The target is a DUF5615 domain-containing protein from Microcystis.

Target sequence: MTQTEEPDTEIFQVAKAQRAILMTKDSDFVDLVERLGSPPQIIWLTCGNTSNARLREILSETLPRALELLAAGETLVEISGD

Starting nanobody, numbered sequentially along the chain: QVQLVESGGGLVQAGGSLRLSCAASGFTIRIHRLYWYRQAPGKEREWVAAISSFRGTTEYADSVKGRFTISRDNAKNTVYLQMNSLKPEDTAVYYCYVPRIRDYWGQGTQVTVSA

In silico complex, binder last:
């Protein structure tokens, strides 16, 4: 790893090596997975600027279904909170 | 808000072809796997075809392999089903489907194949 790479690229490569699910609000990871492929799989949070308490509520309601979709083979699942 | 609208169904003779379209609004299809399902009268809704996000990898039910082709045009936010060599057994209402946190189904388009 060198200082010439973007931080998002570094995070992506670590997540790829670990075959991780990467949860992020950052759309750069959507572009990275489109270009470089899975793994990692992505949970993309588009629920906007929310409190930590509100985010926990959204995730408690939506994460089980999101994990089902990823297990079924989805590369990316969007959680919008609506 | 989120909406899927199928079109292109109709009445066709056996051996004929139809091209179905499913226009999406309220979201972009780019990141989603997309599906076609169908339901014949008195039967359960059954899977027909799927196309992955990004790479566009396709899968088909055995009953339609070699005859049907699913495709997507992300710029038009639309998924298609090209149906060739149609048989009376293909008669059904055809639905497009996107699996999200809340599943979305289109309203369906009727395909009728006469002998």
């Amino acid at each position: 790893m060198t200082q010439t790479e973007e931080p998002d690229t570094e995070i992506f490569q670590v997540a790829k090596a670990q075959r991780a699910i990467l949860m992020t609000k950052d759309s750069d990871f959507v572009d990275l997975v489109e270009r470089l492929g899975s793994p990692p799989q992505i949970i993309w949070l588009t629920c906007g600027n929310t409190s930590n308490a509100r985010l926990r509520e959204i995730l408690s309601e939506t994460l089980p279904r999101a994990l089902e979709l990823l297990a079924a083979g989805e590369t990316l699942v969007e959680i919008s909170g609506d | 808000q989120v909406q899927l609208v199928e079109s292109g169904g109709g009445l066709v003779q056996a051996g004929g072809s139809l091209r179905l379209s499913c226009a999406a609004s309220g979201f972009t299809i780019r990141i989603h796997r997309l599906y076609w399902y169908r339901q014949a009268p008195g039967k359960e809704r059954e899977w027909v075809a799927a196309i992955s996000s990004f790479r566009g990898t396709t899968e088909y039910a055995d009953s339609v392999k070699g005859r049907f082709t699913i495709s997507r045009d992300n710029a038009k936010n639309t998924v298609y089903l090209q149906m060739n060599s149609l048989k009376p057994e293909d008669t059904a209402v055809y639905y497009c489907y996107v699996p999200r946190i809340r599943d979305y189904w289109g309203q369906g388009t009727q395909v009728t194949v006469s002998a």

All structures and binding effects here are computed, not measured.

The first mutant is F54Y, in CDR2, where the phenylalanine packs against target V33, E34 and T75. The predicted interaction suffers badly. No reliable pose emerges, so one can only suspect that the site lacks room for the added hydroxyl.

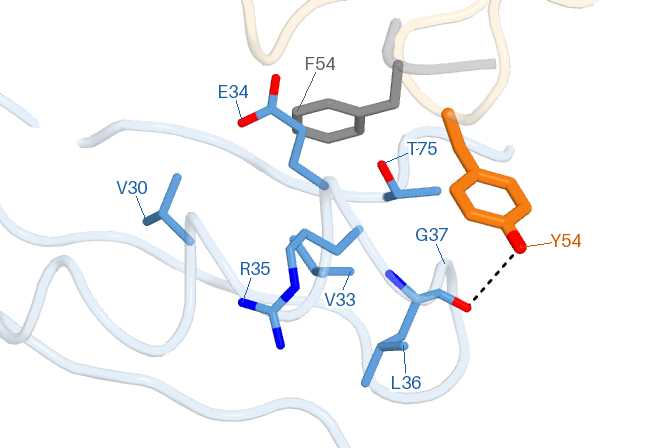
F54Y near target V33, E34 and T75, with the old side chain gray, the new one orange and target residues blue. Each close-up shows one of several predicted models, with close polar atoms joined by dashes; the discussion ignores those that don't recur across predictions.

Next come R33H and Y35H together in CDR1. Binder R33 grazes target A72, G73 and E74, and binder Y35 grazes that same E74. The predicted interface is about as good as the starting one. H33 packs and hydrogen-bonds with target E74, H35 makes no lasting contact, and F54 reaches target V30, but binder R100 loses its salt bridge to target E78. Gains and losses may cancel, and neither mutation is kept.

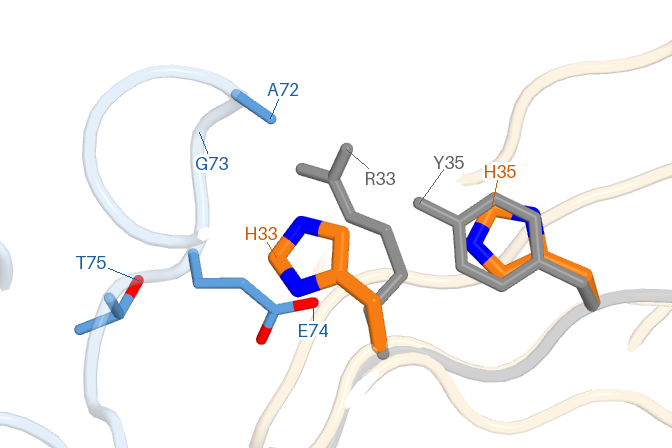
R33H and Y35H beside target A72, G73, E74 and T75.

F54N swaps the ring lying against target V33, E34 and T75 for a small amide. Predicted affinity goes down. N54 retains only E34. Binder R30 adds packing on that residue and binder R55 hydrogen-bonds to the target L36 backbone, but this apparently cannot replace the lost nonpolar contact.

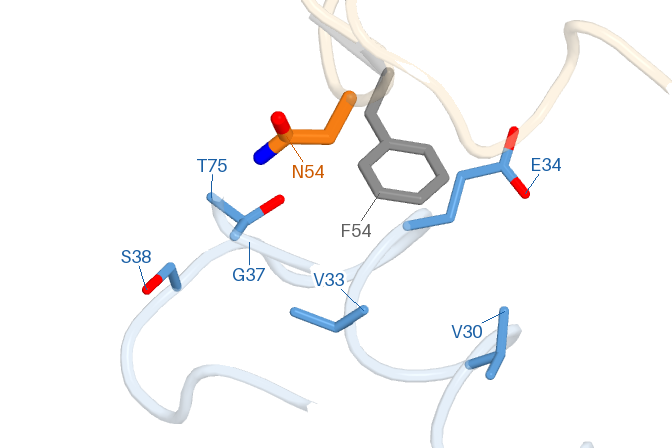
F54N with target V30, V33, E34 and T75.

R100S, in CDR3, replaces an arginine that makes a backbone hydrogen bond to target R65 and a salt bridge with target E78. Predicted affinity rises, making this the best design so far. Serine preserves the backbone bond, while the salt bridge disappears, as does binder I31's packing on target W44. The contacts do not explain the gain, though a long, flexible side chain may be costly to fit here.

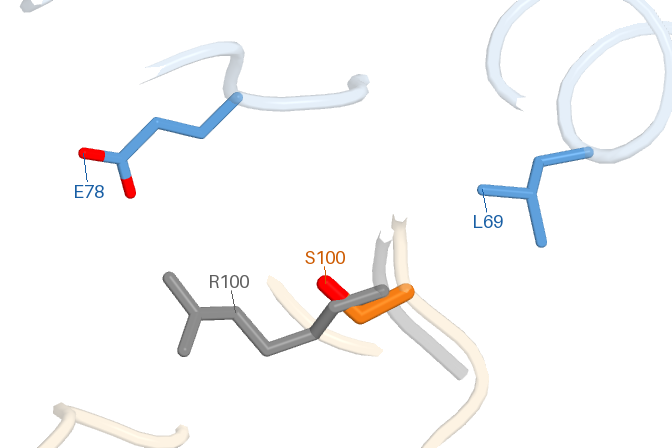
R100S near target L69 and E78.

With S100 in place, F54L puts an aliphatic side chain where the ring meets target V33, E34 and T75. It is predicted to be unfavorable for binding. Leucine holds V33 and E34 but lets go of T75, while binder I31 regains target W44. In this setting the smaller side chain may cover the patch less well.

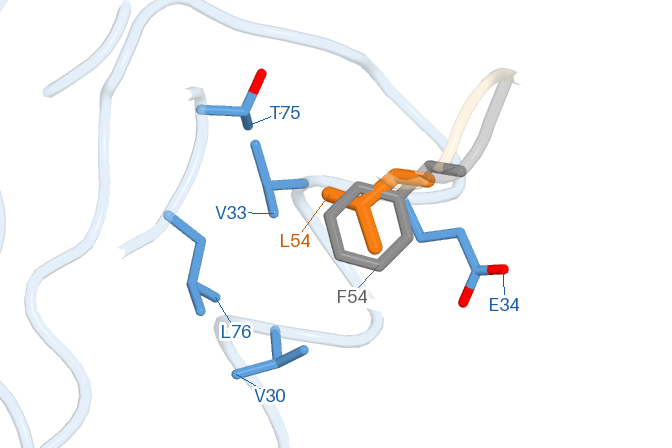
F54L among target V30, V33, E34, T75 and L76.

P99R changes a CDR3 proline that only brushes target R65, L69 and E74. The computed effect is neutral, and the proline stays. R99 packs on L69 and F54 picks up target V30, but the new positive charge sits near target R65, which may offset the extra packing.

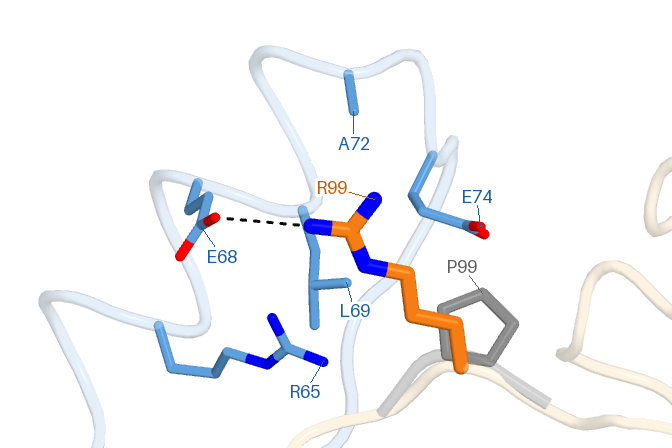
P99R with target R65, L69 and E74.

R30Q and P99H are tried together, altering both that lightly touching proline and the CDR1 arginine that forms salt bridges with target D31 and E34. The modelled interaction suffers heavily, and no dependable pose is found. Losing the charge pairs is a plausible cause, but this mutant cannot separate the two mutations.

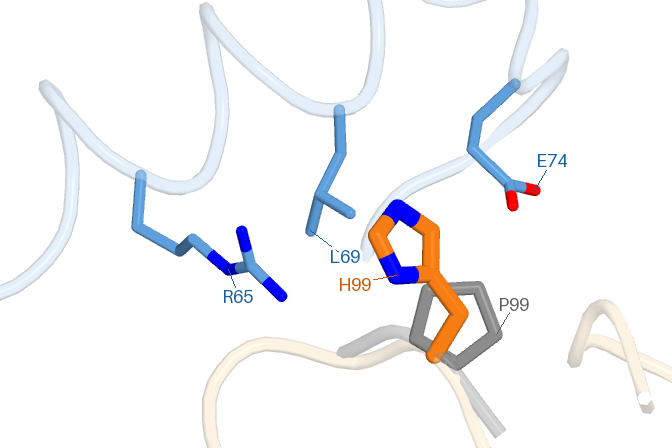
P99H near target R65, L69 and E74.

T57G removes a CDR2 side chain with no persistent target contact. The predicted interface is roughly equal to that of the best design so far. Glycine makes no contact either, which probably explains the indifference, and it is not adopted.

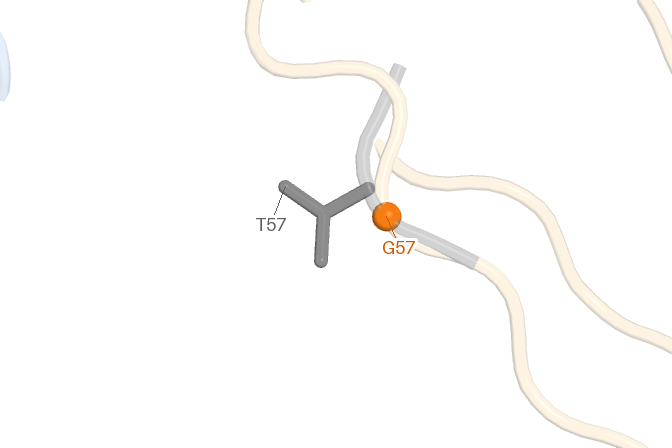
T57G, with no target residue close enough to draw.

R30I places a hydrophobic residue where the arginine pairs with target D31 and E34. Under this mutation, predicted affinity drops. Isoleucine forms neither salt bridge and merely skims E34. Since it is the only change, this suggests that the acidic face of the target helix wants a positive partner.

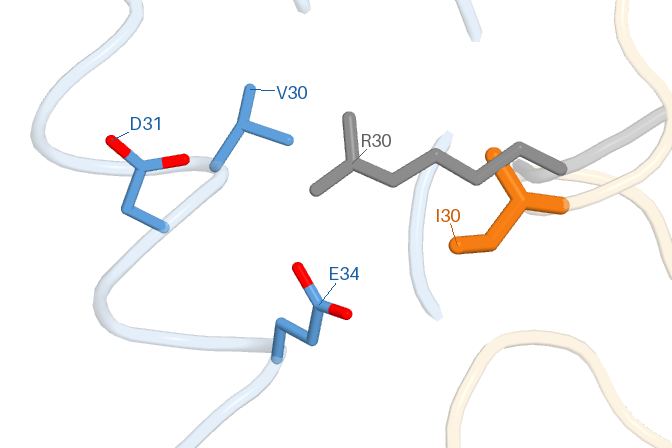
R30I facing target V30, D31 and E34.

I31T is combined with P99R. Binder I31, in CDR1, rests on target L76, and P99 lightly touches target R65, L69 and E74. Predicted affinity rises, and both mutations join S100 in the best design so far. T31 packs on target W44 as well as L76, while R99 again lies on L69, close to R65's like charge. Binder H32 now contacts target E78, and F54 reaches target V30. P99R alone was neutral, so the smaller, more polar threonine probably matters, either by itself or together with the arginine.

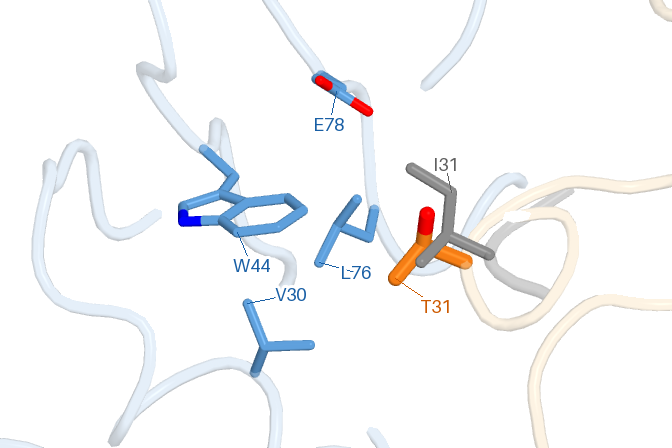
I31T with target V30, W44, L76 and E78.

F54W enlarges a ring that now touches target V30, V33, E34, T75 and L76. It is predicted to be strongly unfavorable, with no trustworthy pose. Together with the tyrosine result, this suggests the site cannot take anything bulkier than phenylalanine.

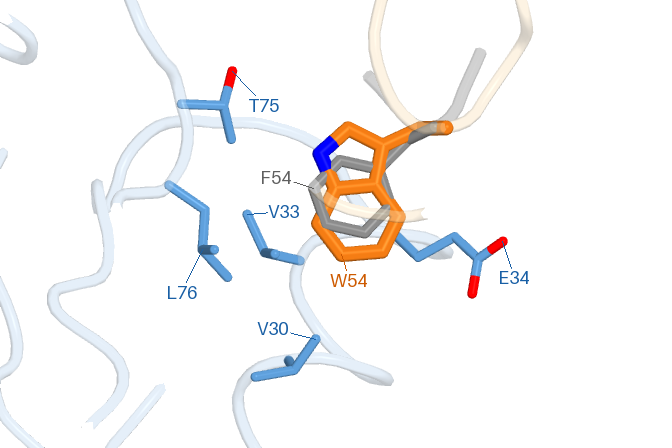
F54W among target V30, V33, E34, T75 and L76.

F54L is then tried alongside T31 and R99, replacing the ring in that same patch. The computed effect is favorable, and L54 enters the best design so far. Leucine touches only target E34 and L76, yet binder T31 gains a hydrogen bond to target E78. Perhaps the smaller residue lets CDR1 settle where threonine can make a bond that isoleucine could not. That would explain why the same mutation lost ground earlier.

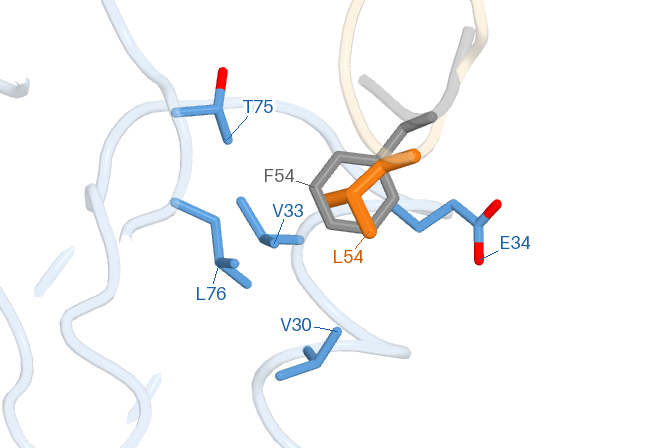
F54L in the T31/R99 background, with target V30, V33, E34, T75 and L76.

T31E replaces the threonine that packs on target W44 and L76 and hydrogen-bonds to target E78. The predicted interaction suffers severely, leaving no credible pose. A longer, negatively charged side chain would likely repel E78 and sit poorly against the two hydrophobic residues.

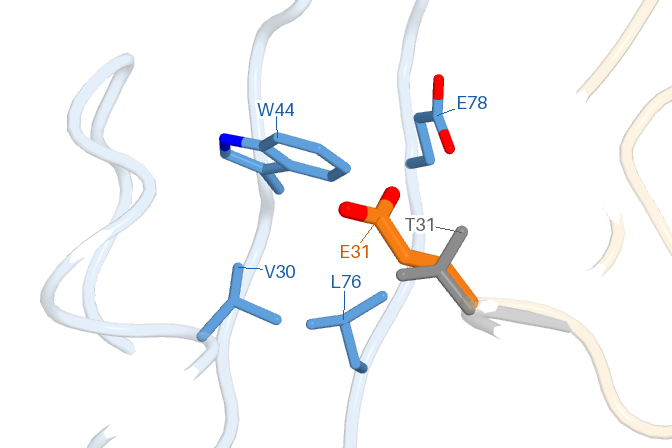
T31E laid onto the earlier design's pose, near target W44, L76 and E78.

L34M alters a binder CDR1 residue that has no stable contact with the target. The modelled interface is about level with the best design so far. Methionine also stays out of contact, so this conservative swap probably goes unnoticed at the interface, and leucine is retained.

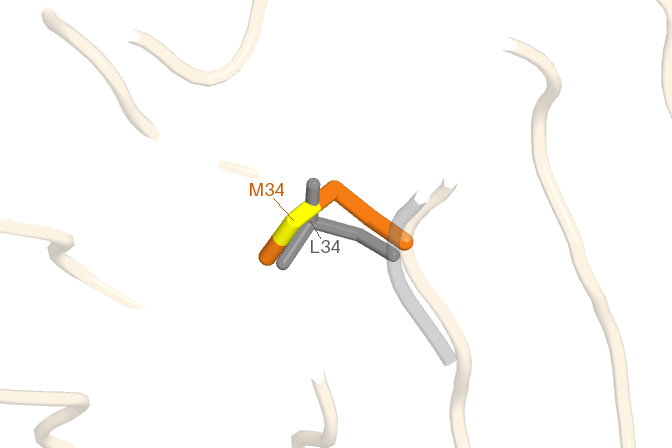
L34M, with no target residue within drawing range.

R99I and I101N both change CDR3. R99 lies on target L69 near R65, while I101 packs against target T62, A66, V77 and I79. Predicted affinity goes down sharply, and the pose shifts. I99 packs on R65, N101 hydrogen-bonds to target D82, and binder S53 finds hydrogen bonds to target E74 and the L76 backbone, but S100 loses its backbone bond to R65. Giving up I101's largely hydrophobic seat is a likely cause, although neither mutation is tested alone.

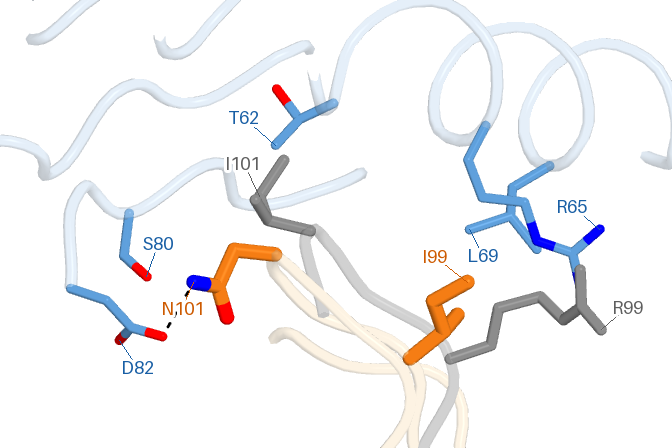
R99I and I101N near target T62, R65, L69 and D82, with the old binder laid onto the new pose.

S100Q lengthens the residue whose backbone bonds to target R65. For this mutant, predicted affinity falls. The bond survives, so the contacts offer no explanation. Serine has now outdone both arginine and glutamine, which hints that a short side chain fits better.

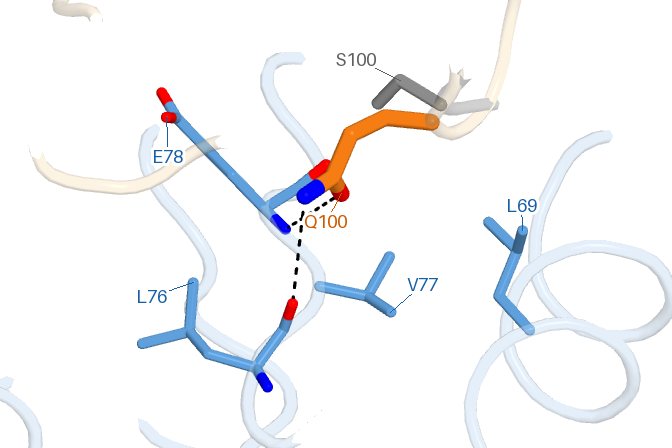
S100Q with target L69, L76, V77 and E78.

R102Y replaces a CDR3 arginine that only just reaches target D82. It is predicted to be unfavorable for binding. Tyrosine finds no lasting partner, and the loss may reflect a loose attraction between the arginine and that aspartate.

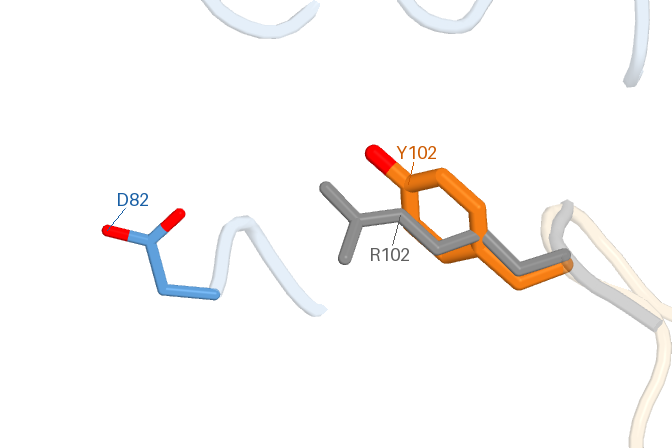
R102Y near target D82.

L54G strips away the side chain packed against target E34 and L76. The computed effect is strongly unfavorable. Glycine hardly meets E34, and binder R55 loses its hydrogen bond to the backbone of that residue. The likely cost is an unfilled patch plus a more flexible CDR2.

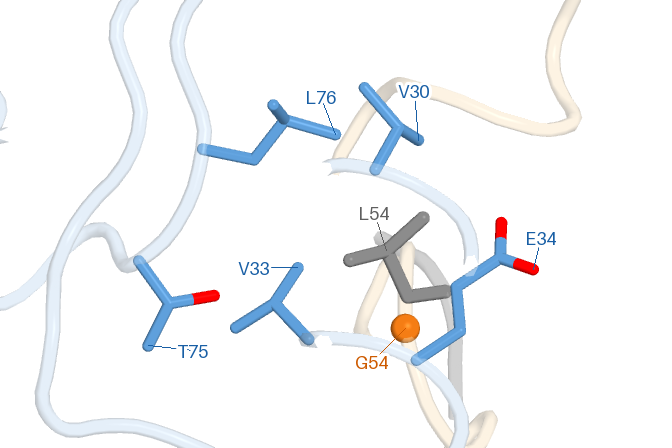
L54G among target V30, V33, E34, T75 and L76.

L54F is paired with D103F. L54 sits against target E34 and L76, and D103, in CDR3, forms a salt bridge with target R65. The predicted interaction suffers greatly, and the complex has no convincing pose. Restoring F54 alone would recreate an earlier design that was weaker but still docked, so the loss of the pose points to D103F, probably through the broken salt bridge.

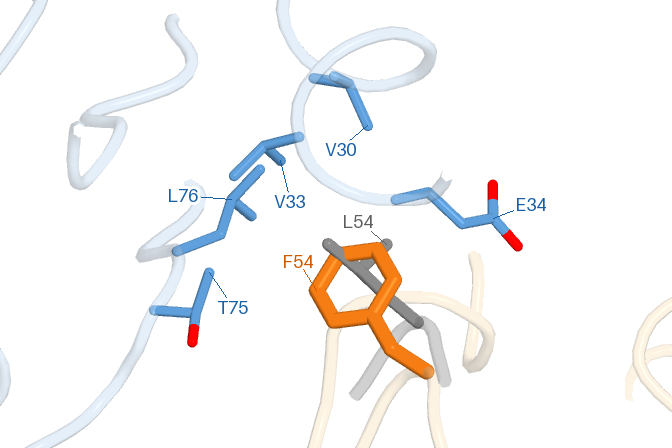
L54F with target V30, V33, E34, T75 and L76.

The best design overall carries I31T, F54L, P99R and R100S. It is predicted to bind far better than the starting nanobody, with a confidently modelled interface.

Final sequence: QVQLVESGGGLVQAGGSLRLSCAASGFTIRTHRLYWYRQAPGKEREWVAAISSLRGTTEYADSVKGRFTISRDNAKNTVYLQMNSLKPEDTAVYYCYVRSIRDYWGQGTQVTVSA

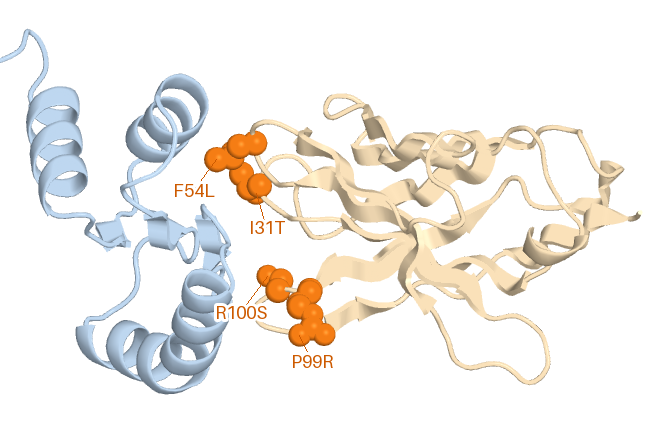
The final complex, with the target pale blue, the binder pale orange and side chains that differ from the start as orange spheres.

For this target, the predictions favor complementary charges at two sites: an arginine at binder position 30 facing target D31 and E34, and an aspartate at 103 facing target R65. They also favor keeping binder R102 near target D82. In the final model, binder R33 adds a salt bridge to target E74, and binder R55 hydrogen-bonds to the backbone of target E34 and R35.

Elsewhere they favor a modest, well-fitted side chain. Binder position 31 does best with threonine, which can pack on target W44 and L76 while bonding to E78. Position 54 needs a medium-sized hydrophobe against target E34 and L76, with leucine preferred once T31 and R99 are present and phenylalanine preferred before. Position 100 contacts target R65 through its backbone and does best with serine. Isoleucine at 101 appears worth keeping against target T62, A66, V77 and I79, though that evidence comes from a double mutant, and arginine at 99 is tolerated without helping on its own.

The predictions argue against tyrosine, tryptophan, asparagine or glycine at binder position 54, glutamate at 31, long side chains at 100, and uncharged replacements at 30 or 103. The swaps at binder positions 34 and 57, which make no steady contact with the target, bring no predicted gain.